Substitutions in a minibinder directed at Thioalkalivibrio PtsN

The target was PtsN from Thioalkalivibrio, the nitrogen-specific IIA component of the phosphotransferase system. The site combined a helical face with neighboring loops and strands, presenting nonpolar side chains alongside several arginines and histidines. All structures and binding effects were computed rather than measured, and they may be in error.

Target sequence: MRLADLLTLERVQIEPTVSSKKRALETLGELLAGGADESAAGPPTHLVFDALSARERLGSTGLGHGVAIPHGRMAELDAPRVAILRVDQGVDFDALDHEPVDILIALVVPEASTGDHLELLAQLARALSRPDNIAAMRRAVDPPGLQQAATAAFHDA

Starting binder sequence: SLEKEYKKLEKKFKKLLKEIKKRYKKGKKNYEDVREARALWILFPLIQEKFRKEYEEFEKIIQ

Structure prediction before any mutation:
């Protein structure tokens, strides 16, 4: 299972007006809930937000250099989902280096998860370790460009 | 099994911290490995519980 295969355009957003941690997590909740197949409703936004928030309360997912990795487990999922949100103004996320976060990559996995789901999280960690991958995501001018940069980063992770 | 996959992850994390510490003592900094170690720390609560002392020492070394 490859992280690069999970990212759809409907879960990629560049948002000029998000300015708080709570609003960023709410927006990620909307992205991870939305864009689903019309025949499969997927989890409601508030449950995704709750899962991301529950993890965030245990300690910030801001890893430094403007990047956060919100994540969670959900009983309501039958497959993993990934979303990317870039915010223009940077958001205070209590990151390890105390810098604001402008790139958020969120991953939610089913609660009945497997070793494959752990591999997805490990792929995310490797992709974000390379500064060129982050720089490419920052240079993107629109959501299709951001999707392409992120997919390239995940592909070789 | 899930337990086996966690064991692989723990070994990877422990090895990563050891190699970074060794390089930093020699003055050879590589920030990609530091970012990966931090991401693994953030993503995996079991890593946080098991390796808290090692991770705190790691962060002091790389400051």
């Amino acid at each position: 299972m490859r992280l690069a295969d999970l990212l759809t355009l409907e879960r990629v957003q560049i948002e000029p007006t998000v300015s708080s941690k709570k609003r960023a997590l709410e927006t990620l909740g909307e992205l991870l809930a939305g864009g689903a197949d019309e025949s499969a409703a997927g989890p409601p936004t508030h449950l995704v937000f709750d899962a991301l928030s529950a993890r965030e309360r245990l300690g910030s997912t801001g890893l430094g250099h403007g990047v956060a990795i919100p994540h969670g487990r959900m009983a309501e999922l039958d497959a993993p989902r990934v979303a990317i949100l870039r915010v223009d103004q940077g958001v205070d996320f209590d990151a390890l280096d105390h810098e604001p976060v402008d790139i958020l990559i969120a991953l939610v996995v089913p609660e009945a998860s497997t070793g494959d789901h752990l591999e997805l999280l490990a792929q995310l960690a490797r992709a974000l370790s390379r500064p060129d991958n982050i720089a490419a995501m920052r240079r993107a001018v629109d959501p299709p460009g951001l999707q392409q940069a992120a997919t390239a980063a995940f592909h070789d992770a | 099994s899930l337990e086996k996959e966690y064991k692989k992850l723990e070994k990877k994390f422990k090895k990563l911290l050891k190699e970074i510490k060794k390089r930093y003592k020699k003055g050879k900094k590589n920030y990609e490995d530091v970012r990966e170690a931090r991401a693994l720390w953030i993503l995996f609560p079991l890593i946080q519980e098991k390796f808290r002392k090692e991770y705190e020492e790691f962060e002091k070394i790389i400051q």

In the 63-residue starting binder, the first helix lay against target T114, G115 and L118. The second helix and the following loop supplied most of the interface, running from binder E32, beside target R130, to binder I42, L43 and F44, among target L63, I69, L118 and L121.

The first mutant carried E36D and was predicted to bind far less well than the starting design. Binder E36, in the second helix, had rested against target A125 and R126. Aspartate keeps the charge but is one methylene shorter, so reach may have mattered, although the mutant could not be placed reliably on the target.

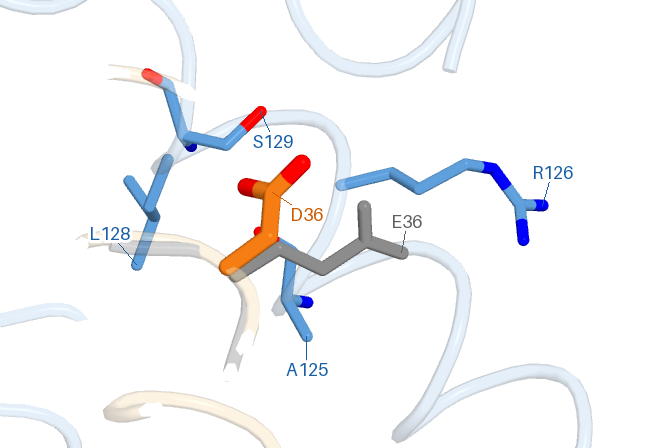
E36D overlaid on the earlier pose near target A125, R126 and S129, with the old side chain gray, the new one orange and target residues blue. Only one of the repeated predictions is pictured each time, with dashes for its possible hydrogen bonds; a bond that most other predictions lack is treated as absent in the text.

The predicted effect of A39V on binding was negative. Binder A39, in the second helix, touched target A125, and valine reached target L63 as well. The extra contact brought no benefit, possibly because a β-branched side chain fits this helical position less comfortably.

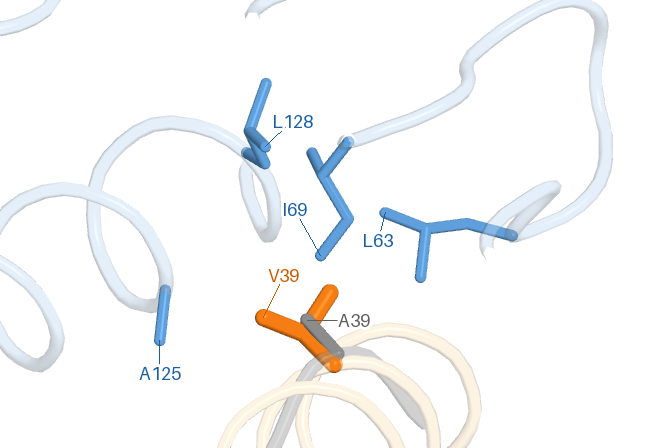
A39V beside target L63, I69, A125 and L128.

With F44I, modelled binding came out stronger than for the starting design. In the loop after the binder's second helix, phenylalanine had contacted target L118 and L121, whereas isoleucine kept only L118. A few peripheral contacts disappeared, but binder A39 gained target L63, binder L40 gained target A122, and the backbone of binder L43 formed a hydrogen bond with target R55. The smaller side chain may have let the helix seat better. F44I was carried forward.

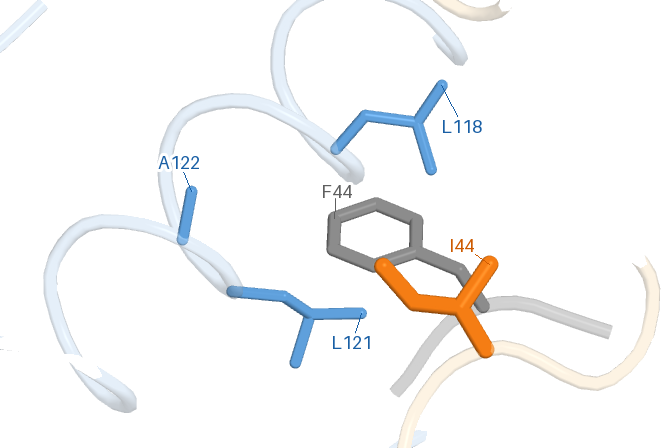
F44I beside target L118, L121 and A122.

With L2W/L43F/P45Y in place, predicted binding fell sharply, and the binder adopted a different pose. Its residue 43 left target T61, L63, I69 and H71 for L118, L121 and A122, giving up its backbone hydrogen bonds. Binder residue 45 moved from target R55 to L63 and L96, and binder residue 2 from target T114 to L118. The original arrangement probably could not accommodate the combined aromatic bulk.

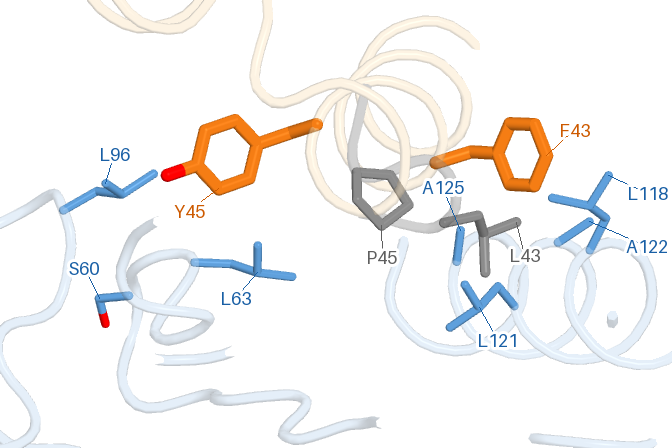
L43F/P45Y near target L63, L96, L118, L121 and A122, with the old binder overlaid on the new pose.

I42N was a large loss for predicted binding. Near the end of the binder's second helix, isoleucine had covered target T61, L63 and L96. Asparagine retained L96 and the backbone hydrogen bond to target R55, but lost T61 and L63, while binder L43 parted from target H71. A polar amide appeared poorly suited to this largely nonpolar patch.

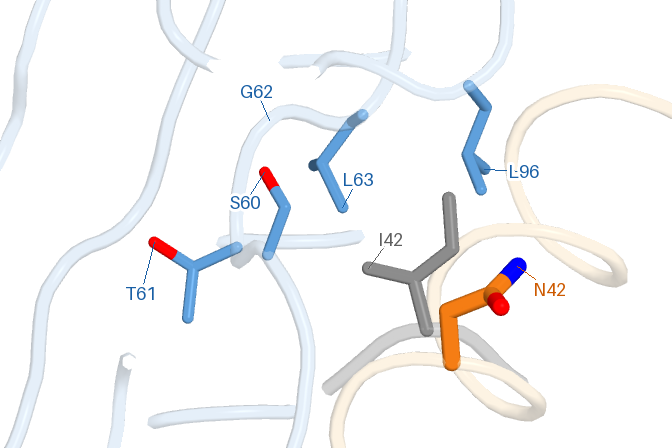
I42N beside target T61, L63 and L96.

The mutant carrying R35Q/I42T/L43W was computed to fall far short of the best design so far, and it had no dependable pose. Binder R35 had hydrogen-bonded to target H65, while binder I42 and L43 had packed around target T61 and L63. Polarity, size and charge changed together, so no single cause could be assigned.

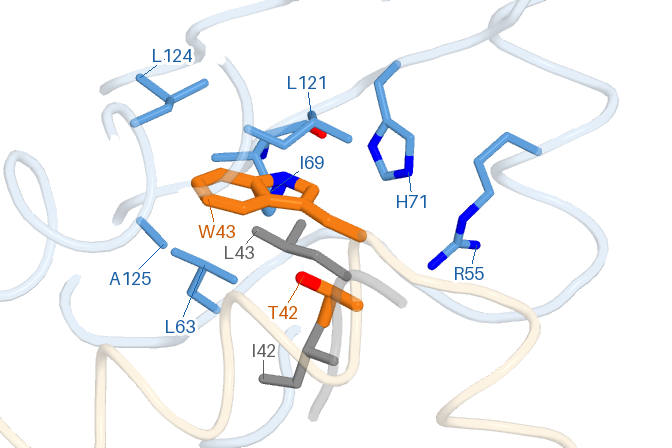
I42T/L43W near target R55, L63, I69, H71 and L121.

The modelled effect of E36D, now on the F44I background, was strongly negative. Here binder E36 had formed a salt bridge with target R126. The mutant's position was uncertain, but the result again suggested that a negative charge on a shorter side chain was insufficient.

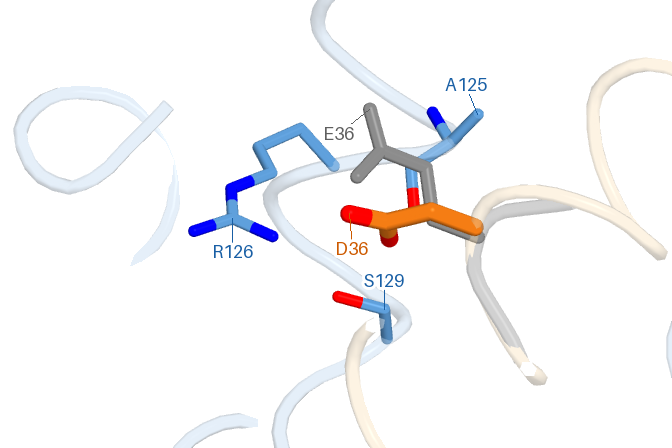
E36D overlaid on the earlier pose near target A125, R126 and S129.

With E5R/A39L/I44E, predicted binding came out much weaker than for the best design so far. Binder E5 had touched target G115, binder A39 target L63 and A125, and binder I44 target L118. No trustworthy complex emerged. Crowding at position 39 and a charge against a leucine at position 44 were both plausible causes.

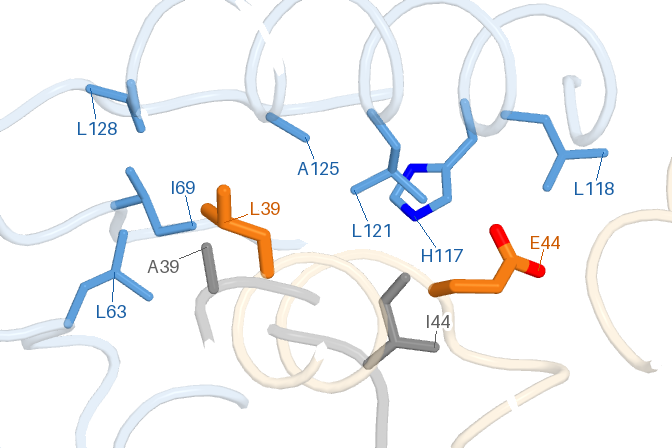
A39L/I44E near target L63, I69, L118, L121 and A125.

With E36I in place, computed binding dropped steeply. Isoleucine touched target S129 and could not maintain the glutamate's salt bridge to target R126. The binder shifted, and its E32 also lost a salt bridge to target R130, suggesting that these charge pairs helped to align the helix.

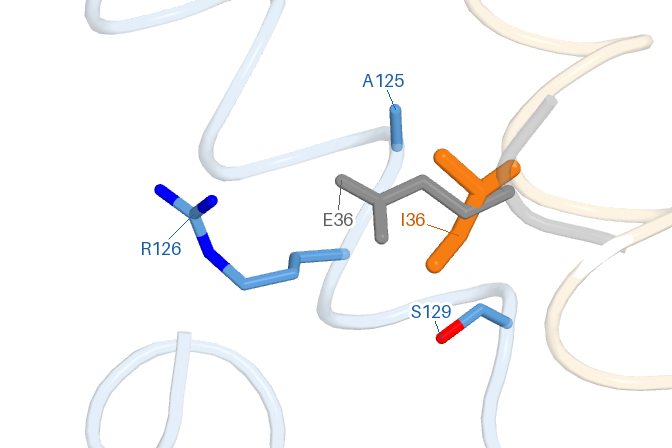
E36I beside target A125, R126 and S129.

E5A/L9M/K60R was a gain for predicted binding. In the binder's first helix, L9 had only grazed target L118 and A122, whereas the longer, flexible methionine settled against L118. Alanine at position 5 loosened the contact with target G115 but removed an acidic group from the region of target E119. Binder residue 60, in the third helix, had no lasting target contact in either form, and binder R35 lost its hydrogen bond to target H65. Better packing was a possible explanation, but no substitution was tested alone. All three were carried forward with F44I.

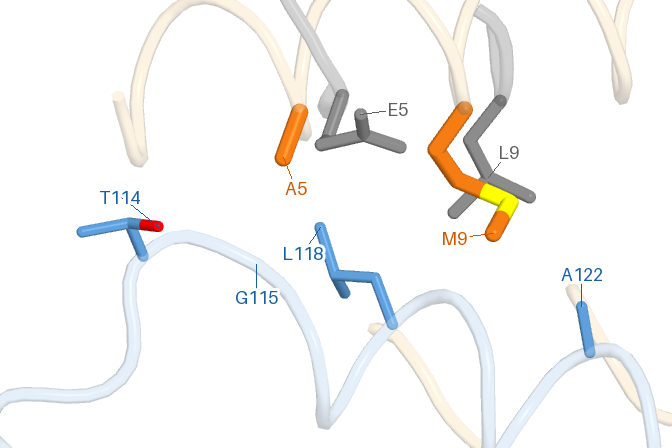
E5A/L9M near target T114, G115, L118 and A122.

The binder carrying R35F was predicted to underperform the best design so far by a wide margin. Phenylalanine kept the arginine's contacts with target H65 and S129 and added target L63 and G64. Elsewhere, the salt bridge from binder E32 to target R130 and the backbone hydrogen bond from binder L43 to target R55 were lost. These losses may have outweighed the added packing.

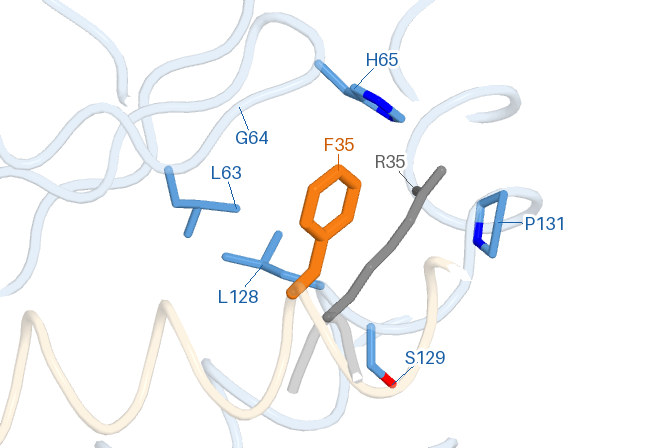
R35F beside target L63, G64, H65 and S129.

The computed effect of A5T/L43T/I44W on binding was strongly negative, and the pose was unresolved. Binder A5 had made only glancing contact, but binder L43 had nestled among target T61, L63, I69 and H71, and binder I44 against target L118. Threonine may have underfilled the space at 43, or tryptophan overfilled that at 44.

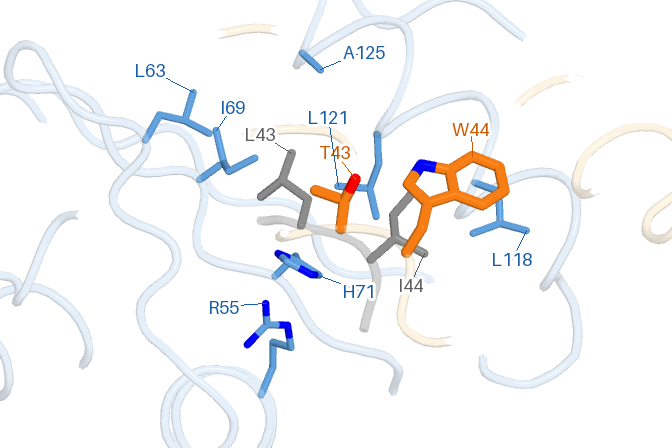
L43T/I44W near target R55, L63, I69, H71 and L118.

With S1E/I44Q/P45A, modelled binding came out far weaker than for the best design so far. Binder S1 had merely brushed target T114, while binder I44 and P45 had contacted target L118 and R55, respectively. The new contacts could not be established. A polar residue at 44, or the loss of a rigid proline at the start of the third helix, could have unsettled the turn.

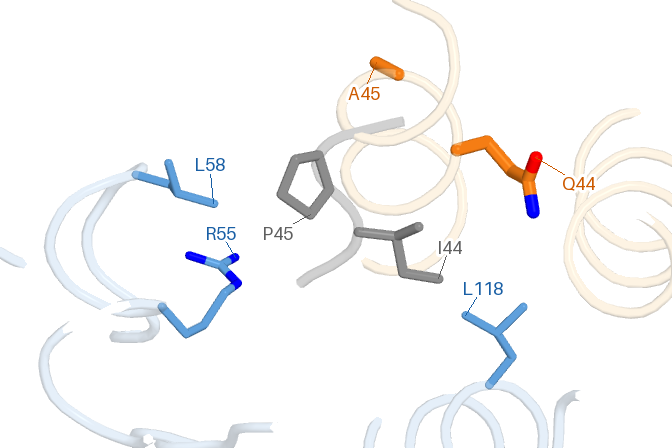
I44Q/P45A overlaid on the earlier pose near target R55, L58 and L118.

With L2D/E32K/R35F in place, predicted binding fell heavily. Binder residue 2 exchanged a backbone hydrogen bond with target T114 for a bond to the backbone of target G115, and binder F35 spread onto target L63, G64 and L128. Binder K32 placed a positive charge near target R130, where there had been a salt bridge. The pose shifted, and binder E36 lost its pairing with target R126. Repulsion may have contributed, although R35F alone had already been very unfavorable.

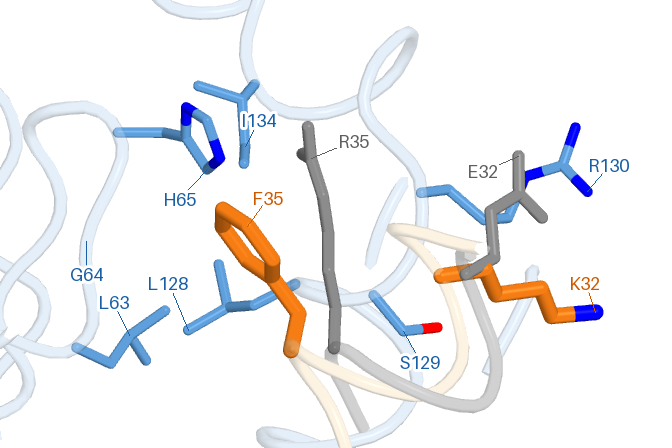
E32K/R35F near target L63, H65, L128, S129 and R130.

I42N, applied to the background containing E5A/L9M/K60R, was a large predicted loss. Asparagine again kept target L96 and the backbone bond to target R55 while losing target T61 and L63. This time binder L43 kept its hold on target H71, pointing to the packing at position 42 itself as the likely cause.

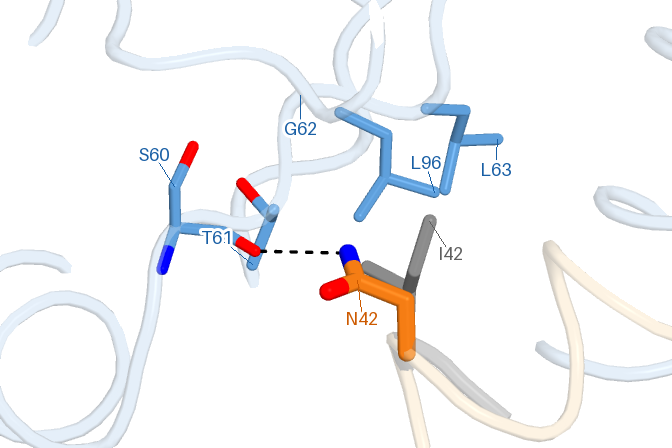
I42N beside target S60, T61, G62, L63 and L96.

The mutant carrying E36I on the same background was expected to bind much more weakly than the best design so far. Isoleucine touched both target R126 and S129, yet the salt bridges to target R126 and R130 were gone, as was the bond from the binder L43 backbone to target R55. Simple contact with the arginine apparently could not replace charge pairing.

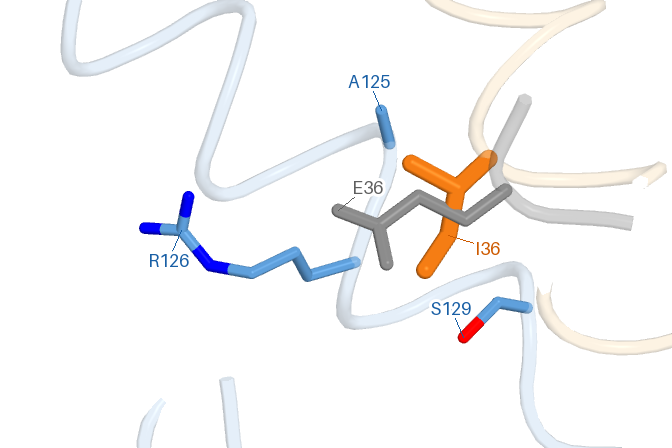
E36I near target A125, R126 and S129.

The predicted effect of S1A/A5L/L40K on binding was strongly negative, with no reliable placement of the mutant. Binder S1 and A5 had scarcely met the target, whereas binder L40 had lain across target A122 and A125. A charged lysine on that nonpolar surface was the likeliest cause, though it was not isolated.

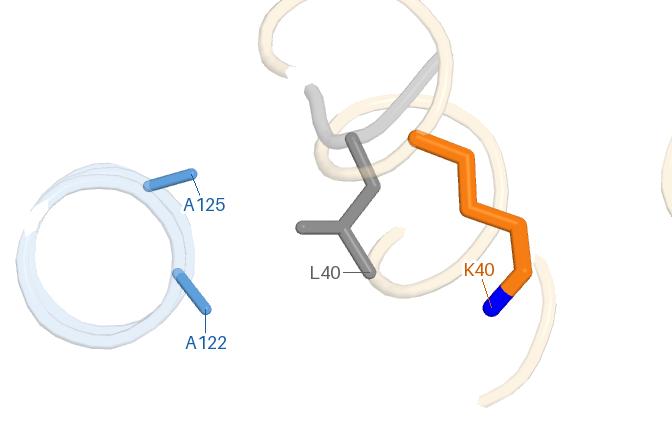
L40K beside target A122 and A125.

The best design overall carried E5A/L9M/F44I/K60R. It was predicted to bind far better than the starting design, and its interface was modelled with confidence.

Final binder sequence: SLEKAYKKMEKKFKKLLKEIKKRYKKGKKNYEDVREARALWILIPLIQEKFRKEYEEFERIIQ

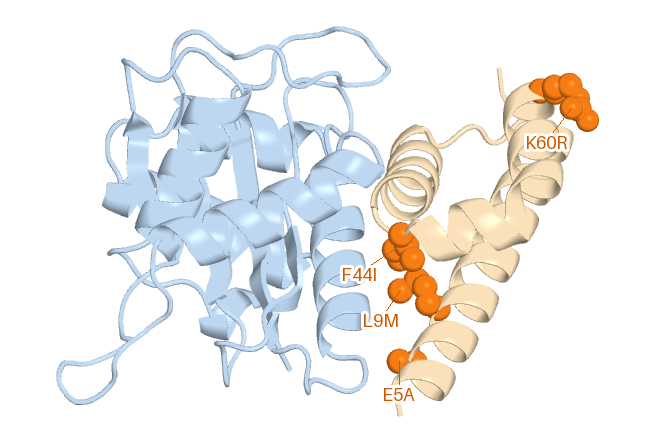
The final complex, with the target pale blue, the binder pale orange and side chains that differ from the start as orange spheres.

Taken together, the predictions favored a closely fitted aliphatic core. Binder I42 and L43 covered the target patch around T61, L63, I69 and L96, while backbone hydrogen bonds tied that segment to target R55 and H71, with binder P45 alongside. A small residue at binder position 39 and a nonpolar one at 40 suited the surface around target A125. At target L118, isoleucine was preferred to phenylalanine at binder position 44, and binder Y6 and M9 completed the packing.

At the polar end of the site, the predictions favored glutamates at binder positions 32 and 36, facing target R130 and R126, with arginine retained at binder position 35. They argued against shortening or neutralizing residue 36, enlarging residue 39, making residue 42 polar or placing phenylalanine at 35, even where contacts were added. Less directly, the combined mutants cautioned against aromatic or small polar residues at 43, polar residues at 44, and positive charges at 32 or 40.